# Design review: a minibinder against Thermoplasma TV1259

The starting design is a 91-residue minibinder that lays its third helix across a largely helical surface of the Thermoplasma UPF0292 protein TV1259. Every structure and outcome described here is a computed prediction, not a laboratory measurement.

Target sequence: MMRRYRRKNSSIPIIVEGRNDLASLRKLSFYGEIIVFNRGISITSFSDEISNKYREVIILTDFDNKGSFLKDRFYGYLTGMGVYVDLYLWNFIRKHVPIRTVEELPAEFEREVEKEIQM

Starting binder: NKVLKKMAKLILILKKRFKKRKKDSDDKKKPKPPTKEDKKIYKQILKYAKQLKKDGYNPDLVHMLVDYASMFMVNDDDEEIDEEEEEVFRQ

Along binder helix 3, D60 hydrogen-bonds to target H96, while M64, L65 and Y68 cover a patch that includes target V97, F109 and V113. Binder D67 hydrogen-bonds to the backbone of target M1 and M2, and binder M71 rests against target L28.

Helix 1 brings binder L4, A8 and L12 to the target's last helix, around V113, E116 and I117. Binder D76, D82 and E85 form salt bridges with target R3, and D82 also reaches target R7. Two binder loop residues, P31 and V74, lean on target Y31.

Each variant mutates the incumbent, meaning the best binder design so far.

## I81D

With I81D, the binder is predicted to bind about as strongly as the starting design, which remains the incumbent. This helix 4 position only grazes target R3, as either isoleucine or aspartate. The added negative charge forms no salt bridge despite the nearby arginine.

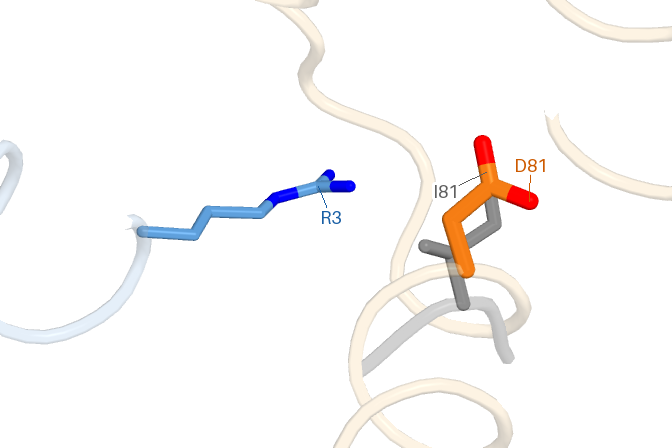
Binder mutation I81D beside target R3, with the old side chain in gray, the new one in orange and the target in blue. The close-ups each come from a single predicted structure, whose polar contacts are dashed; the description keeps to bonds found in a majority of the models.

## L61Y

L61Y would probably compromise binding, so it is dropped. Leucine on helix 3 lies against target E112. Tyrosine extends to target E116 and hydrogen-bonds to both glutamates, while binder I11 gains contact with target V113. These additions do not explain the decline, although shielding charged groups from water could cost more than the bonds return.

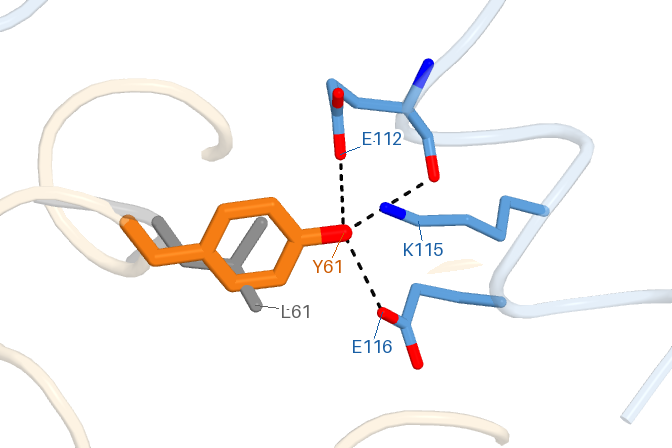
Binder mutation L61Y with target E112, K115 and E116.

## A8V

Under A8V, the modelled interaction is essentially unaffected, and alanine stays. Valine on helix 1 keeps the contact with target I117 and adds target E116. Binder Y68 gains a hydrogen bond to target E110, but binder L12 and L65 come away from target V113. The gains and losses may offset each other.

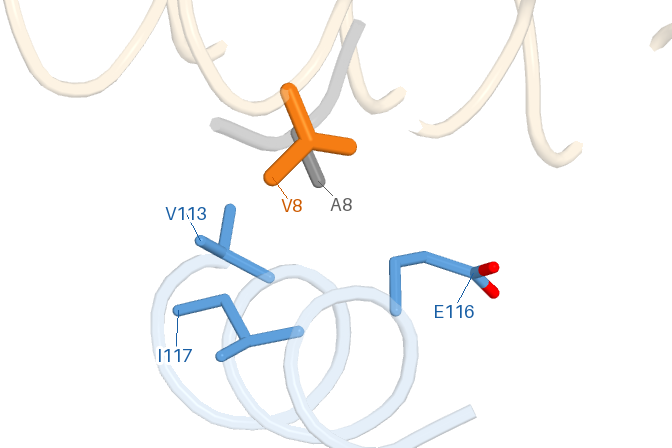
Binder mutation A8V facing target V113, E116 and I117.

## D60S

The D60S variant's predicted affinity rises above that of the start, making it the new incumbent. Like aspartate, serine at this helix 3 position touches and hydrogen-bonds to target H96. The differences lie elsewhere: binder H63 now meets target F92 and hydrogen-bonds to target H96, and binder I11 reaches target V113. A smaller, neutral side chain may let the helix settle better without giving up its hydrogen bond.

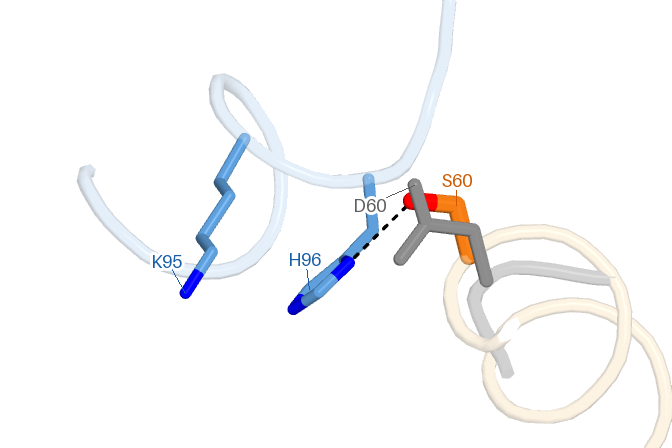
Binder mutation D60S beside target K95 and H96.

## D82S

Compared with the incumbent, the binder carrying D82S shows a loss of computed affinity and is set aside. Aspartate on helix 4 forms salt bridges with target R3 and R7, whereas serine offers only a hydrogen bond to R3. Binder E85 also loses its bridge to that arginine, and binder H63 leaves target H96. New contacts, including a hydrogen bond from binder K5 to the backbone of target M119, apparently cannot replace the charge pairing.

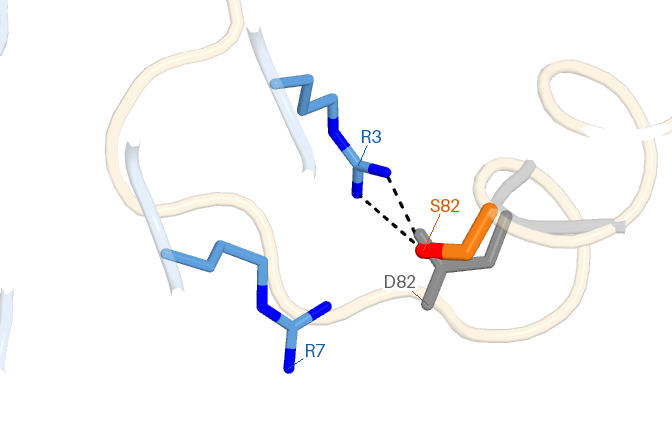
Binder mutation D82S with target R3 and R7.

## K30R

Introducing K30R leaves predicted affinity about the same, and the mutation is not kept. The loop lysine scarcely reaches target Y31, while arginine lies against it. Arginine's flat charged group often suits aromatic rings, but here the contact brings no evident benefit.

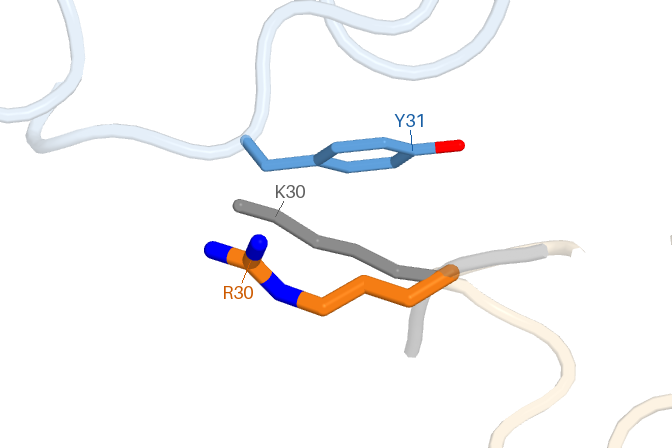
Binder mutation K30R next to target Y31.

## D67N

The D67N variant is predicted to bind more weakly than the incumbent, so aspartate stays on helix 3. Aspartate touches target M1 and M2 and hydrogen-bonds to the backbone of both. Asparagine keeps target M2 and picks up target F92 but loses M1, and binder I11 slips off target V113. A carboxylate, which accepts hydrogen bonds through either oxygen, probably suits the start of the target chain better than a neutral amide.

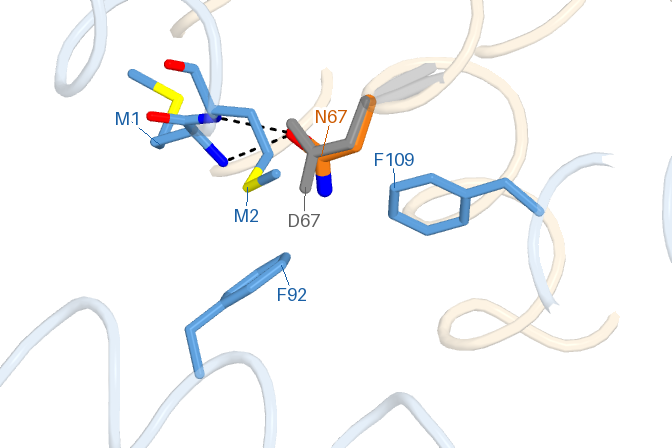
Binder mutation D67N among target M1, M2, F92 and F109.

## D82Q

Making D82Q would be expected to weaken binding, and the incumbent stands. Glutamine touches target R3 and hydrogen-bonds to target R7, but it cannot form aspartate's salt bridges. Binder S70 and D76 also lose interactions with target R3, and binder H63 leaves target F92. Together with D82S, this suggests that the position needs negative charge, since neither a short nor a long polar substitute suffices.

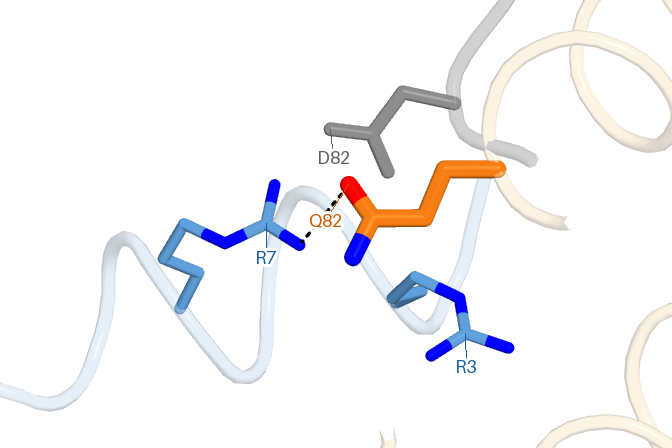
Binder mutation D82Q with target R3 and R7.

## S60Q

Under S60Q, the modelled interaction is strongly disfavoured, and serine is retained. Glutamine still touches target H96 but lacks serine's hydrogen bond. The contacts that arrived with D60S, through binder I11 and H63, disappear too, although binder V74 gains one with target Y31. Neutrality alone therefore seems insufficient: glutamine is probably too long to bond where serine and aspartate both can.

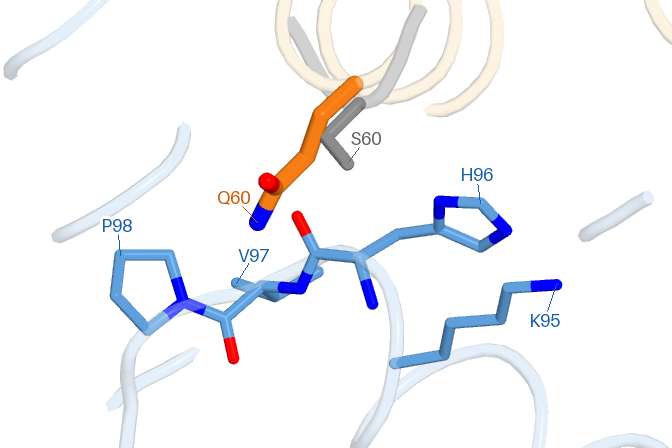
Binder mutation S60Q beside target K95, H96, V97 and P98.

## H63Y

The H63Y variant's predicted affinity climbs far above the incumbent's, and D60S+H63Y is carried forward. Histidine on helix 3 sits against target F92 and H96, hydrogen-bonding to the latter. Tyrosine keeps both neighbours without that bond. Its larger ring may cover this aromatic pair more fully, though the contacts alone do not account for so large a gain.

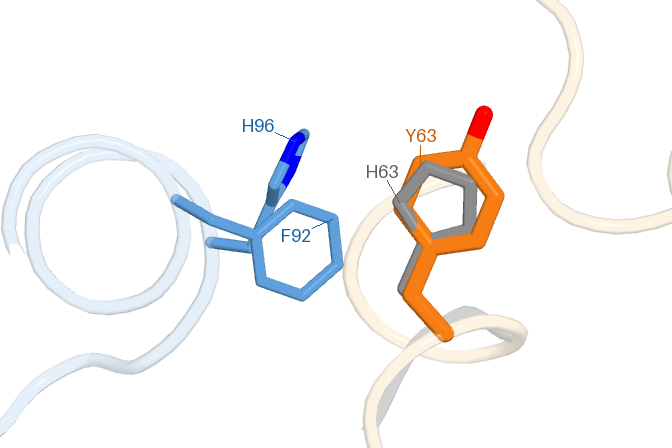
Binder mutation H63Y with target F92 and H96.

## D76A

Relative to the incumbent, D76A shows no clear change in computed affinity and is not adopted. The loop aspartate's salt bridge with target R3 gives way to a hydrogen bond from the alanine backbone. This charge appears dispensable, perhaps because binder D82 and E85 already pair with the same arginine.

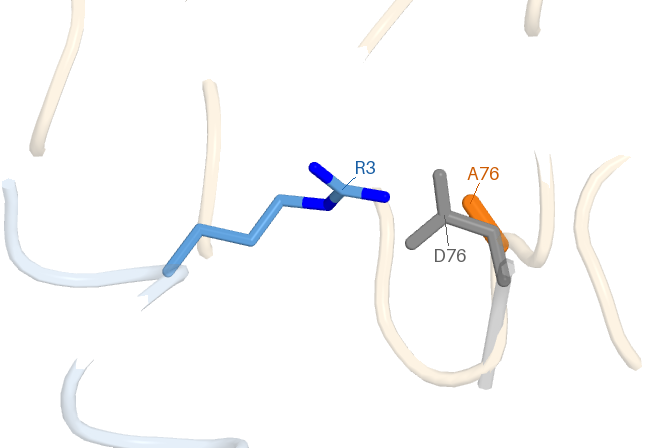
Binder mutation D76A beside target R3.

## Y63E

Introducing Y63E sharply lowers predicted affinity, so tyrosine stays. Where the ring lies against target F92 and H96, glutamate merely brushes F92. Packing is also lost between binder S60 and target H96, binder M64 and target P98, and binder I11 and target V113. The order of tyrosine, then histidine, then glutamate is suggestive rather than directly tested throughout, but both comparisons point to a preference for a broad aromatic surface.

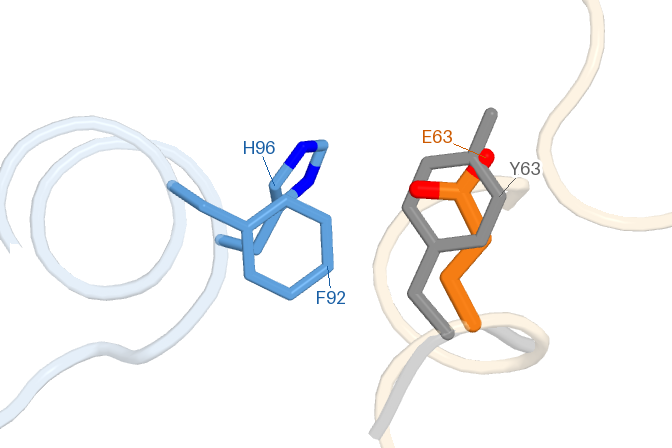
Binder mutation Y63E with target F92 and H96.

## F18L

With F18L, the binder is expected to bind about as well as the incumbent, which is retained. Phenylalanine on helix 1 only skims target S29, and leucine has no lasting target contact. Binder I81 gains contact with target R3. Position 18 probably lies too far toward the rim for this exchange to matter.

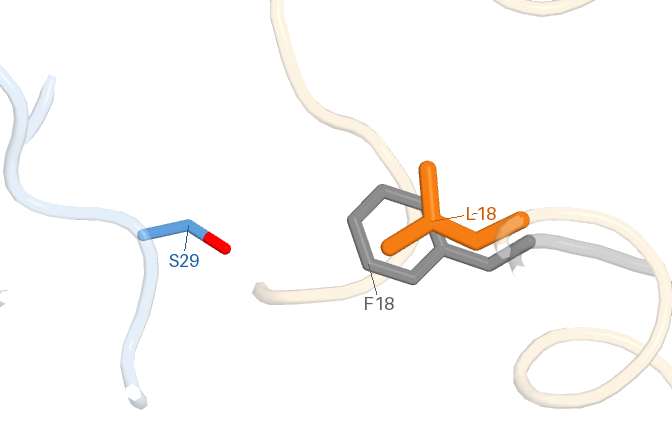
Binder mutation F18L near target S29.

## K29L

K29L would leave modelled binding essentially untouched, and lysine stays. Both side chains make only glancing contact with target Y31 from the binder loop. The added hydrophobic surface seems to find nothing to bury itself against.

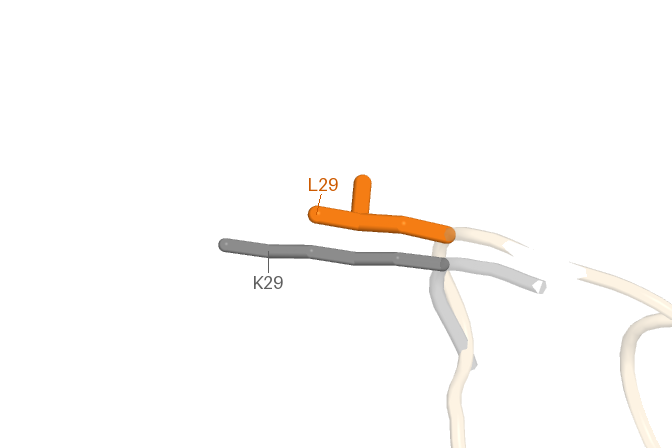
Binder mutation K29L, with no target residue close enough to be drawn.

## L65H

Under L65H, the predicted interaction is little affected, and the incumbent holds. Leucine on helix 3 contacts target V113. Histidine keeps that contact and adds target E112, while binder K5 loses its contact with target I117. The position appears to tolerate a more polar ring without profiting from it.

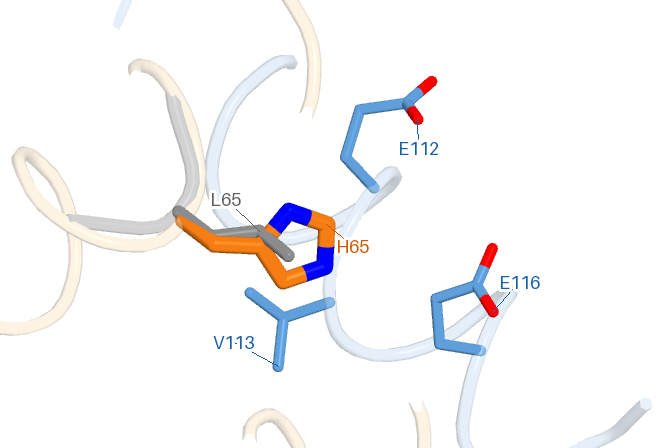
Binder mutation L65H facing target E112, V113 and E116.

## M71V

The M71V variant's computed affinity exceeds the incumbent's, so the mutation joins D60S+H63Y. Valine on helix 3 preserves methionine's contact with target L28 and the hydrogen bond from its own backbone to target S29, and it also meets target R6. In the loops, binder K30 settles against target Y31 and binder V74 against target S29. A compact, branched side chain may let this part of the binder sit closer.

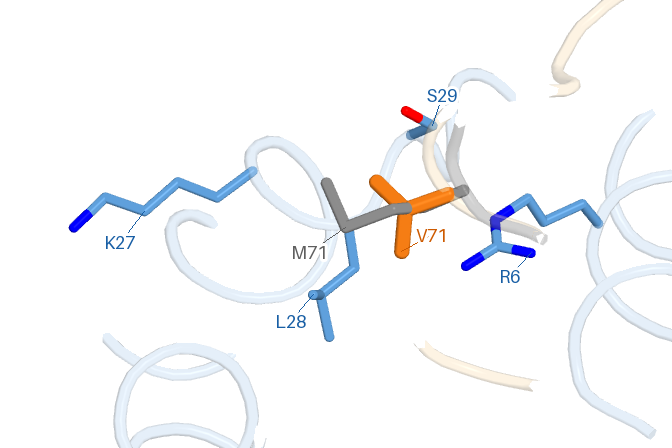
Binder mutation M71V among target R6, K27, L28 and S29.

## K30R on D60S+H63Y+M71V

Against this incumbent, K30R shows no appreciable change in predicted affinity and is left out. Lysine now already rests on target Y31, and arginine does the same. Similar results in two backgrounds suggest that either side chain serves here.

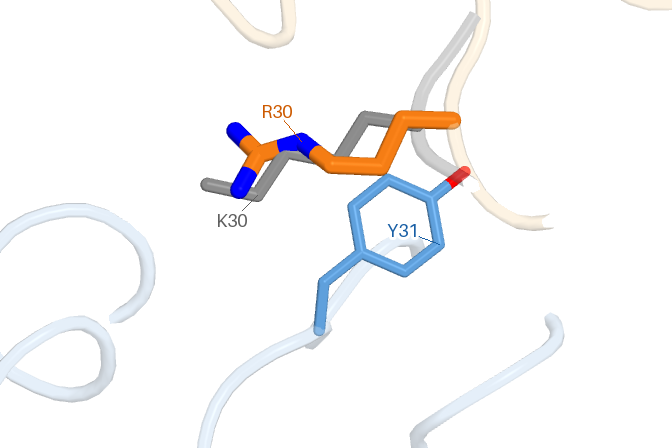
Binder mutation K30R beside target Y31.

## The resulting design: D60S+H63Y+M71V

The best design overall is D60S+H63Y+M71V, with all three mutations on helix 3. It is predicted to bind far better than the start, and its interface is modelled with confidence.

Final binder: NKVLKKMAKLILILKKRFKKRKKDSDDKKKPKPPTKEDKKIYKQILKYAKQLKKDGYNPSLVYMLVDYASVFMVNDDDEEIDEEEEEVFRQ

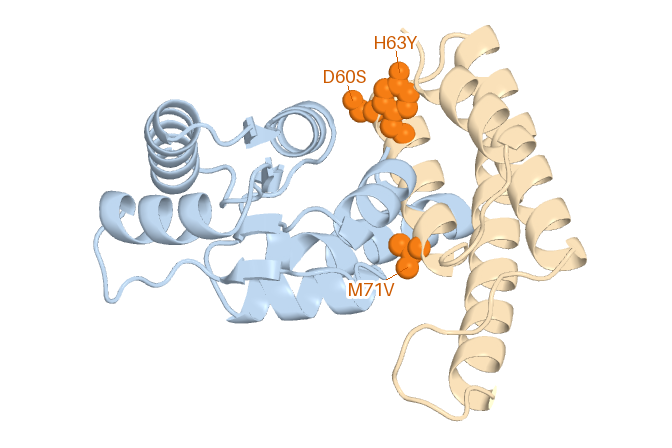
The whole final complex, with the target in pale blue, the binder in pale orange and the side chains changed by D60S+H63Y+M71V as orange spheres.

## What this target wants from a binder

The predictions favour an interface carried by a closely fitting helix 3. Binder position 63 does best with tyrosine against target F92 and H96, and position 60 with a small, neutral hydrogen-bonding residue, serine, beside target H96. At binder position 71, compact valine is preferred to methionine near target R6 and L28. Binder M64 and Y68 cover the patch around target F109, supported by helix 1 on target V113 and I117, though neither of those two binder residues is tested by mutation.

The predictions also favour aspartate at binder position 67, for the backbone of target M1 and M2, and at position 82, for target R3 and R7. The changes to avoid are neutralizing either aspartate, lengthening position 60 to glutamine, putting glutamate at 63 and enlarging 61 to tyrosine. The mutations tried at binder positions 8, 18, 29, 30, 65, 76 and 81 make little predicted difference, even where they add a contact, so an extra contact alone is a poor reason to keep a mutation.